# Shaping a helical minibinder against a YybH family protein

A lysine stands out among the hydrophobic side chains on a β-sheet of the target, a YybH family protein from Fibrella. A 63-residue minibinder lays two helices across this sheet and meets the lysine with a pair of aspartates. All structures and binding effects described here are computed, and none has been measured.

Target sequence: MKLRLLLFVCLSMSGISLAQPSADQQIRAIRQQFNEAIARHDTTHLASFFTDDYTLLSARNTEAKGKEGGKRALANAFRTQKNVVYVRTPTQIDVFASWHMASETGRWTGTWQETDGTVMLTGTYLAKWHQINGQWALRAEVFTPLTCSGSSYCEKGPGVK

Starting binder: NKELIKEVEEIIKILIKKIKMVMKMLNNSSDPEEKAELRRIQDKLAELLIYFMDIKDILKMQQ

In silico complex, binder last:
Amino acid sequence: MKLRLLLFVCLSMSGISLAQPSADQQIRAIRQQFNEAIARHDTTHLASFFTDDYTLLSARNTEAKGKEGGKRALANAFRTQKNVVYVRTPTQIDVFASWHMASETGRWTGTWQETDGTVMLTGTYLAKWHQINGQWALRAEVFTPLTCSGSSYCEKGPGVK
Amino acid sequence: NKELIKEVEEIIKILIKKIKMVMKMLNNSSDPEEKAELRRIQDKLAELLIYFMDIKDILKMQQ
């Protein structure tokens, strides 16, 4: 009686712990980790999210390729944009499981300090993901700026005036 | 298959060049209506770029 009751409870808890996240859930979790690493300005961790053939077309008209190209692009932003934080928020993820591929669309914000105010730059993005050895990584990202406010930066940079 | 991959790669290169040109035009424009049109073009170019990158990556998986 006591042993059978313990086995039933253990099996019930084991069943809950065996749930596997979907590819959609995995990609959303990795994007969250990416946003957190951006907030820390952790370029080494950020580089780990990219495929070897990663392609970036940034909202600041920068093209970058590979892990090192993506790392350098982010490091340059962290160096030149005081206290910059970028947040990327997925709105739709489409998984193509038989091809080990996915697409992500979403909205992004960038905030940083200029001498005459805090910039808020916003836009949309399109991202491509590959699953390599069971791990999802960013294959490509293309950013489009939509709005800019808070500083005279917005008179000269990307964004809607 | 190898010839098709090379053709797709050339299309990708052209699309990247066009995206960079549109971004430069966006940065240099002060006309809200022009900027809105350039953003619509950018969205279409980005969609095409991802589409052809998908084609390339699928073709390479078949090799």
């Amino acid at each position: 009686m006591k042993l059978r009751l313990l086995l039933f409870v253990c099996l019930s808890m084991s069943g809950i712990s065996l749930a596997q996240p979907s590819a959609d859930q995995q990609i959303r979790a990795i994007r969250q980790q990416f946003n957190e690493a951006i907030a820390r300005h952790d370029t080494t961790h950020l580089a780990s999210f990219f495929t070897d053939d990663y392609t970036l077309l940034s909202a600041r008209n920068t093209e970058a390729k590979g892990k090192e190209g993506g790392k350098r692009a982010l490091a340059n932003a962290f160096r030149t944009q005081k206290n910059v934080v970028y947040v990327r928020t997925p709105t739709q993820i489409d998984v193509f499981a038989s091809w080990h591929m996915a697409s992500e669309t979403g909205r992004w914000t960038g905030t940083w300090q200029e001498t005459d105010g805090t910039v808020m730059l916003t836009g949309t993005y399109l991202a491509k993901w590959h699953q390599i050895n069971g791990q999802w990584a960013l294959r490509a990202e293309v950013f489009t700026p939509l709005t800019c406010s808070g500083s005279s930066y917005c008179e000269k940079g990307p964004g809607v005036k | 298959n190898k010839e098709l991959i090379k053709e797709v790669e050339e299309i990708i290169k052209i699309l990247i060049k066009k995206i960079k040109m549109v971004m430069k035009m966006l940065n240099n424009s002060s006309d809200p209506e022009e900027k809105a049109e350039l953003r619509r073009i950018q969205d279409k170019l980005a969609e095409l770029l991802i589409y052809f990158m998908d084609i390339k990556d699928i073709l390479k998986m078949q090799q």

The binder's first helix lies against target Leu57, Asn61 and Glu63. Its second runs from target Pro145 past that lysine, Lys128, to Trp99. Each design adds mutations to the current lead, which at first is the starting binder.

## The sheet from Leu57 to Pro145

Design 1 combines Met23Ala and Arg39Gln. Met23 rests on target Ala59, Asn61 and Pro145, while Arg39 hydrogen-bonds to the Pro145 backbone and touches target Leu146. The design comes out far behind in the prediction. Ala23 retains only Asn61, and Gln39 only Leu146. Uncovering the patch beneath the methionine is a plausible cause, although the two mutations are not separated here.

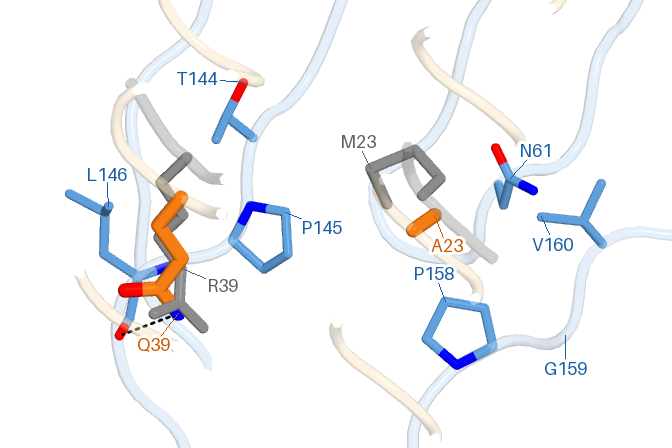
Arg39Gln and Met23Ala, with old side chains in gray, new ones in orange and target residues, including Asn61, Pro145 and Leu146, in blue. Each close-up shows one of several predicted models, with close polar atoms joined by dashes; some don't hold up in repeat predictions, and the text doesn't count them.

Design 2 makes Arg39Lys, Leu49Ile and Ile58Leu. Arg39 bonds to the target backbone, Leu49 grazes target Leu57 and Val142, and Ile58 lies against target Trp99 and Met101. The modelled interaction gets much weaker. No reliable binding arrangement emerges, so contacts cannot show which of these conservative changes matters.

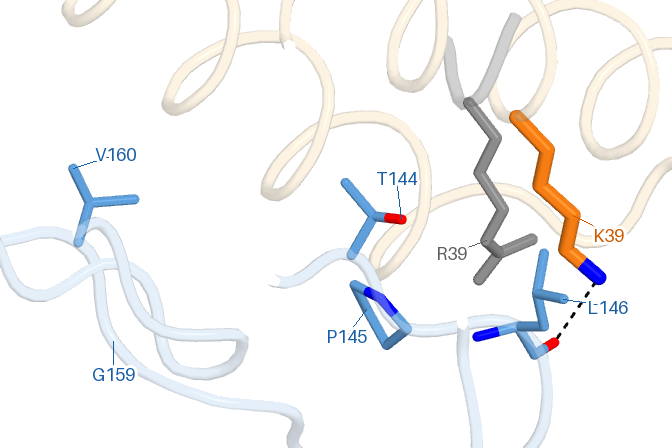
Arg39Lys beside target Pro145, Leu146 and Gly159.

Design 3 pairs Ile16Ala with Glu47Leu. Ile16 sits on target Leu57, and Glu47 just reaches target Leu126. The prediction puts this design far behind and cannot place it with confidence. Losing the hydrophobic cover over Leu57 may contribute.

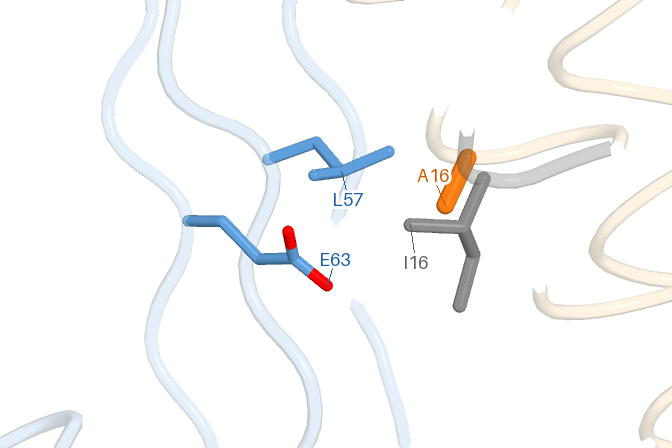
Ile16Ala near target Leu57 and Glu63.

Design 4 introduces Lys20Arg, Gln42His and Asp43Gln. Lys20 forms a salt bridge with target Glu63, Gln42 leans on target Thr144, and Asp43 skims target Thr124 and Thr144. This design comes out ahead in the prediction and becomes the current lead, carrying all three mutations forward. Arg20 keeps the salt bridge and adds backbone hydrogen bonding with target Asn61. His42 hydrogen-bonds to Thr144, and Gln43 to Thr124. Pairing these exposed polar groups probably helps, though no single mutation can take the credit.

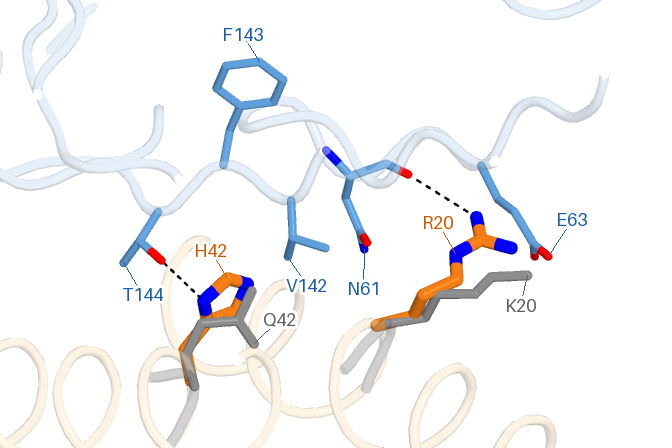
Lys20Arg and Gln42His with target Asn61, Glu63 and Thr144.

Design 5 applies Lys35Pro, His42Asn and Gln62Phe, where the old residues contact target Val160, Thr144 and Trp99, respectively. The modelled interaction gets weaker. Phe62 still meets Trp99, but Pro35 has no lasting partner and Asn42 loses the hydrogen bond. Asparagine may be too short, and proline may disturb the helix.

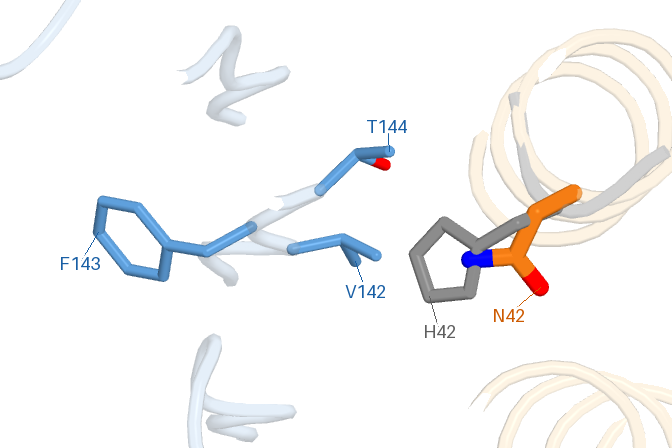
His42Asn over target Val142, Phe143 and Thr144.

## The central strands and their flanks

Design 6 trims two side chains with Glu47Ala and Leu49Val. In the current lead, Glu47 rests on target Leu126, and Leu49 brushes target Leu57 and Val142. The prediction is about level, so the lead stays. Ala47 and Val49 make only glancing contacts, suggesting that neither position bears much load.

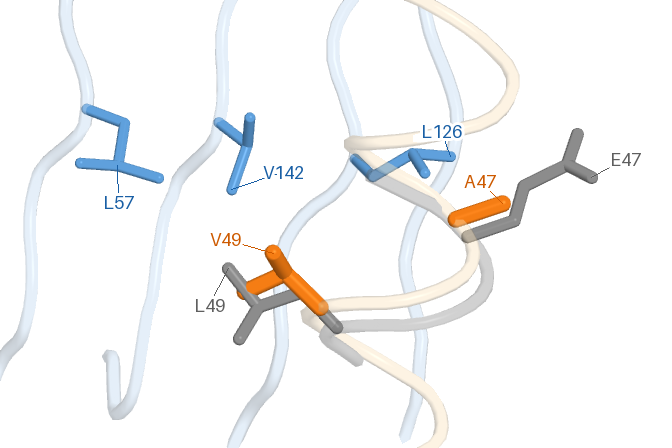
Glu47Ala and Leu49Val with target Leu57, Leu126 and Val142.

Design 7 brings together Lys24Ile, Leu26Phe and Met53Asn. Lys24 and Leu26 scarcely reach target Asn61 and Pro145, whereas Met53 nestles against target Lys128 and Ala140. It falls far behind in the prediction. Phe26 finds target Pro158, but Asn53 only grazes target Arg139, and binder Arg20 loses its salt bridge. A short, polar side chain probably fills the methionine's space poorly, though the other mutations may contribute.

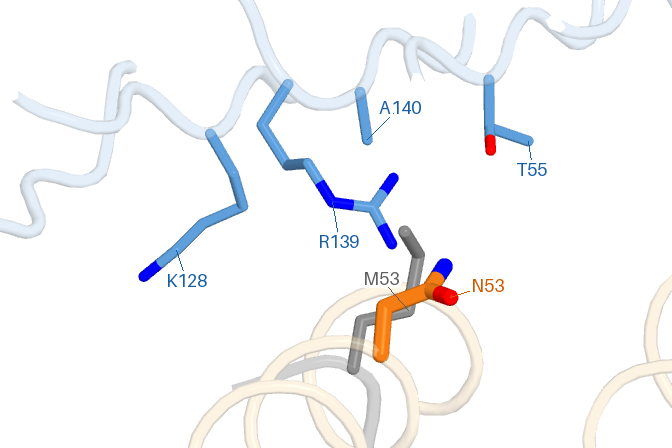
Met53Asn among target Lys128, Arg139 and Ala140.

Design 8 carries Met23Leu, Gln43Leu and Met61Trp. Met23 covers target Ala59, Asn61 and Pro145, Gln43 bonds to target Thr124, and Met61 touches target Trp99 and Met101. Predicted binding hardly changes, and the lead is retained. Leu23 preserves the methionine's contacts, Leu43 gives up the hydrogen bond, and Trp61 meets target Trp99 and His100. Leucine thus seems adequate at 23 and the Thr124 bond dispensable, unless gains and losses cancel.

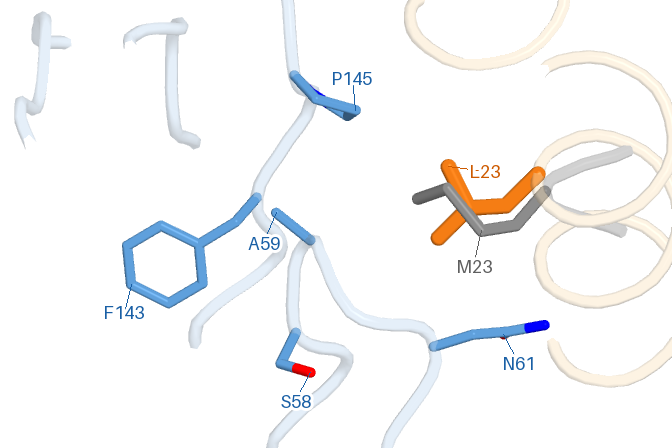
Met23Leu beside target Ala59, Asn61 and Pro145.

Design 9 makes Ala46Trp and Ile58Tyr. Ala46 faces target Val142, and Ile58 contacts target Trp99 and Met101. A much weaker modelled interaction results. Trp46 spreads over two target strands and Tyr58 keeps only Trp99, while the binder shifts and loses its hydrogen bond to target Thr124. The indole probably wedges the helix out of position, so added contacts need not mean a better fit.

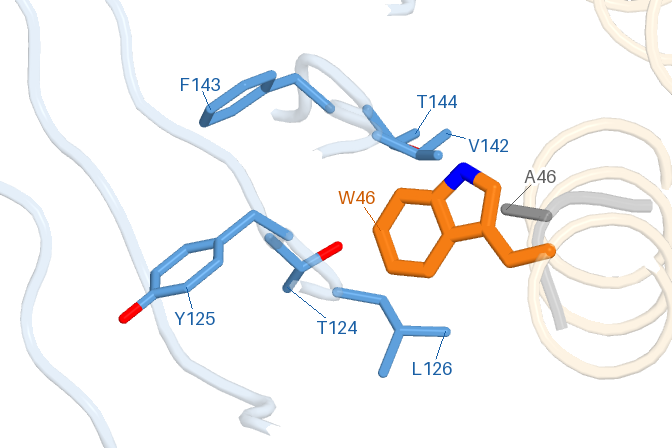
Ala46Trp with target Thr124, Leu126, Val142 and Thr144.

Design 10 uses Lys24Arg and Glu47Ile, at a faint contact with target Asn61 and a firmer one with target Leu126. It roughly ties with the current lead in the prediction and is set aside. Both contacts persist, suggesting that the charge at 47 matters little.

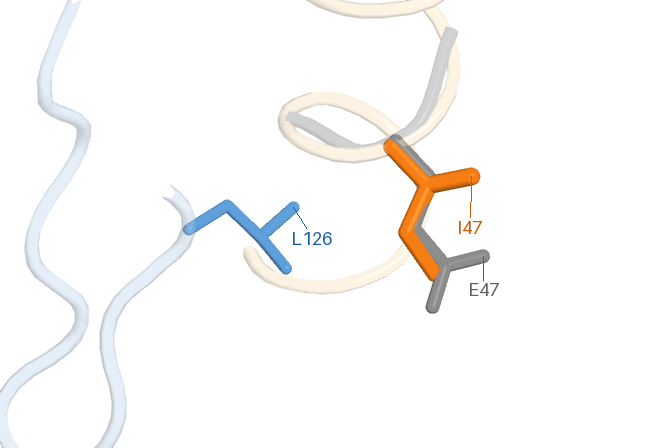
Glu47Ile next to target Leu126.

## The target's C-terminal strand and tail

Design 11 introduces Lys24His, Asn27His and Lys35Glu. Lys24 brushes target Asn61, Asn27 skims target Lys156 to Pro158, and Lys35 lies on target Val160. The modelled interaction holds steady, leaving the lead in place. His24 and His27 touch the target only lightly, and Glu35 has no stable contact, so the Val160 contact appears expendable.

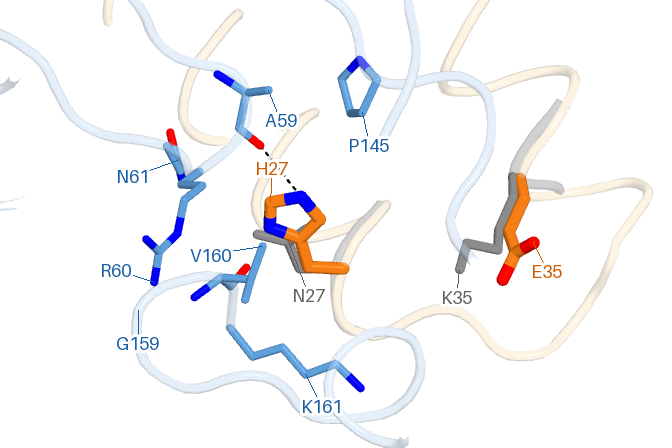
Asn27His and Lys35Glu near target Gly159, Val160 and Lys161.

Design 12 combines Arg39Glu, His42Tyr and Ile50Glu. Arg39 bonds to the backbone of target Pro145 and Gly159, His42 bonds to target Thr144, and Ile50 covers target Leu126. The design comes out far behind in the prediction, with no dependable placement. Plausibly, glutamate cannot donate hydrogen bonds to backbone carbonyls at 39 and is costly to bury at 50.

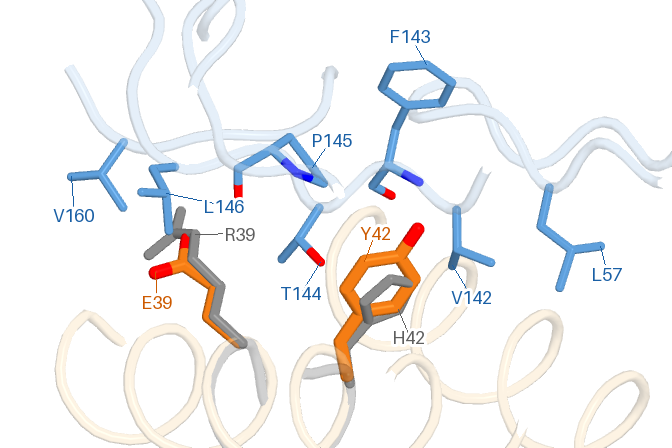
Arg39Glu and His42Tyr, laid onto the current lead's pose, with target Thr144, Pro145 and Leu146.

Design 13 pairs Lys35Glu with Gln62Ser, replacing the neighbors of target Val160 and Trp99. The prediction barely moves, and neither mutation is kept. Glu35 merely grazes target Lys161, as Ser62 does Trp99, consistent with forgiving positions at both ends of the helix.

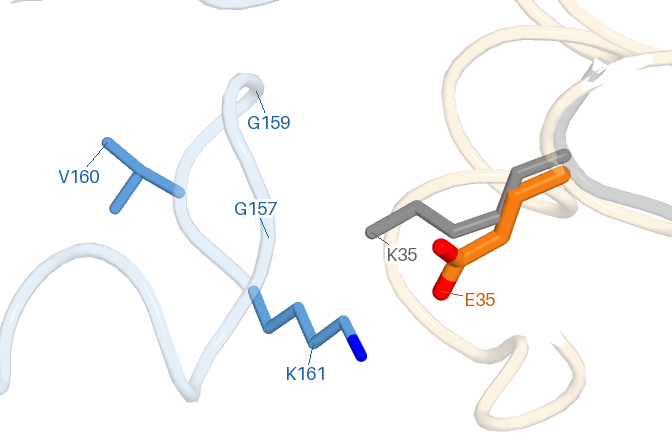
Lys35Glu alongside target Val160 and Lys161.

## Across the sheet from Lys128

Design 14 joins Lys35Glu to Asp54Asn. Lys35 touches target Val160, while Asp54 contacts target Met101 and forms a salt bridge with Lys128. The modelled interaction is about as strong as before, and the lead stands. Glu35 settles on target Lys161. Asn54 keeps its packing and hydrogen-bonds to Lys128, which may suffice because binder Asp57 still supplies a negative charge.

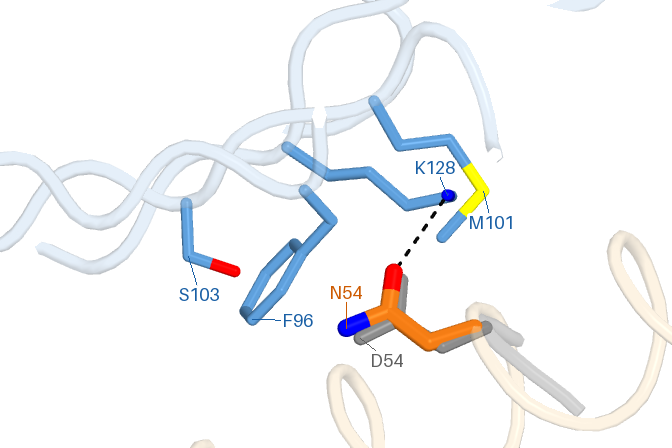
Asp54Asn with target Met101 and Lys128.

Design 15 applies Ile16Tyr and His42Thr to the partners of target Leu57 and Thr144. It comes out behind in the prediction. Tyr16 keeps Leu57 and adds a hydrogen bond to target Thr55, but Thr42 touches Thr144 without bonding to it. Design 5 loses the same bond, which points to His42 without isolating it.

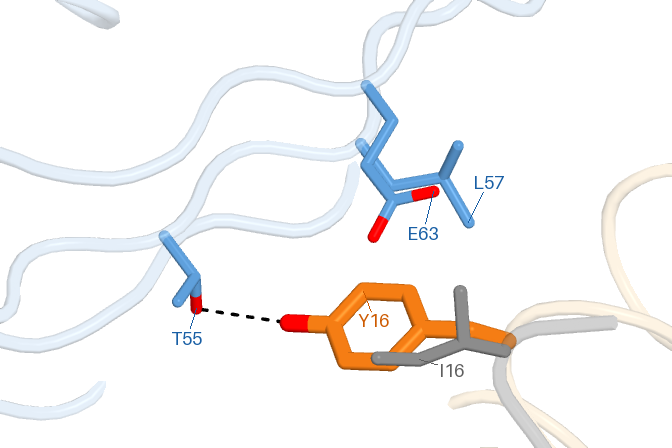
Ile16Tyr among target Thr55, Leu57 and Glu63.

Design 16 makes Leu26Tyr and Met53Ala. Leu26 just reaches target Pro145, and Met53 lies against target Lys128 and Ala140. The modelled interaction gets far weaker. Tyr26 brushes target Gly159, Ala53 no longer reaches Ala140, and binder Arg39 loses its bond to Pro145. Lost packing at 53 is a likely cause, but as in design 7, an aromatic residue at 26 could share the blame.

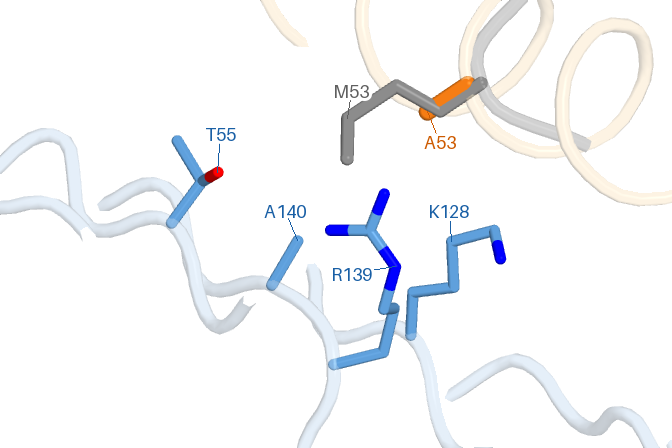
Met53Ala near target Lys128, Arg139 and Ala140.

## The exposed backbone around Pro145 and Gly159

Design 17 carries Asn27Gln and Lys35Leu. Asn27 skims the target's tail, where Lys35 meets Val160. The prediction shows little difference, so the lead is unchanged. Both new side chains make only faint contacts, suggesting that the tail offers them little grip.

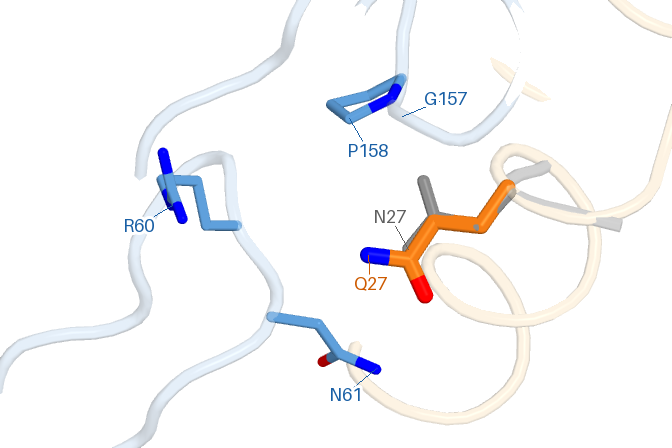
Asn27Gln beside target Arg60, Asn61 and Pro158.

Design 18 combines Arg39Gln and Ala46Gly. Arg39 bonds to the backbone of target Pro145 and Gly159, and Ala46 rests on target Val142. The design comes out ahead in the prediction and becomes the current lead. Gln39 hydrogen-bonds to the backbone of target Pro145 and Leu146, while Gly46 hardly touches the sheet. An amide can both donate and accept hydrogen bonds, which suits a strand edge. Because Gln39 lacks these bonds in design 1, its surroundings seem to matter, and glycine may let the helix settle closer.

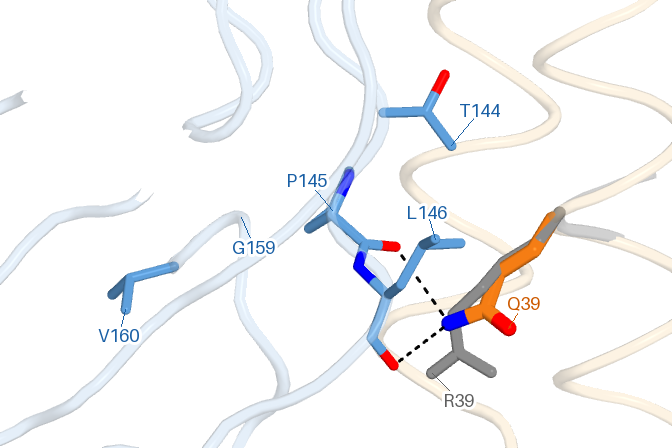
Arg39Gln with target Pro145, Leu146 and Gly159.

## The whole interface

Design 18 is the best overall and comes out far ahead of the start in the prediction. It carries Lys20Arg, Arg39Gln, Gln42His, Asp43Gln and Ala46Gly.

Final binder: NKELIKEVEEIIKILIKKIRMVMKMLNNSSDPEEKAELQRIHQKLGELLIYFMDIKDILKMQQ

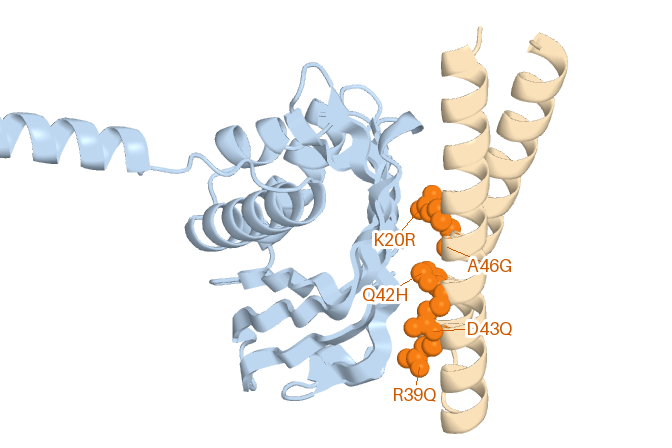
The final complex, with the target pale blue, the binder pale orange and side chains that differ from the start as orange spheres.

Since every design changes several residues, the preferences of individual positions remain inferences. The predictions favor hydrophobic anchors: isoleucine at 16 over target Leu57, methionine or leucine at 23 by target Pro145, and methionine at 53 against target Lys128 and Ala140. Around these they favor polar side chains that reach their partners, with Arg20 at target Asn61, Gln39 at the strand edge, His42 at target Thr144 and, less critically, Gln43 at target Thr124. Binder Asp54 and Asp57 meet target Lys128, with asparagine tolerated at 54, and binder Ile58 covers target Trp99 and Met101.

Position 46 is best kept very small, whereas 27, 35 and 47 accept several substitutions. The predictions disfavor designs that shrink the hydrophobic anchors, lose the hydrogen bond at 42, put glutamate at 39 and 50, or place aromatic rings at 26 or 46.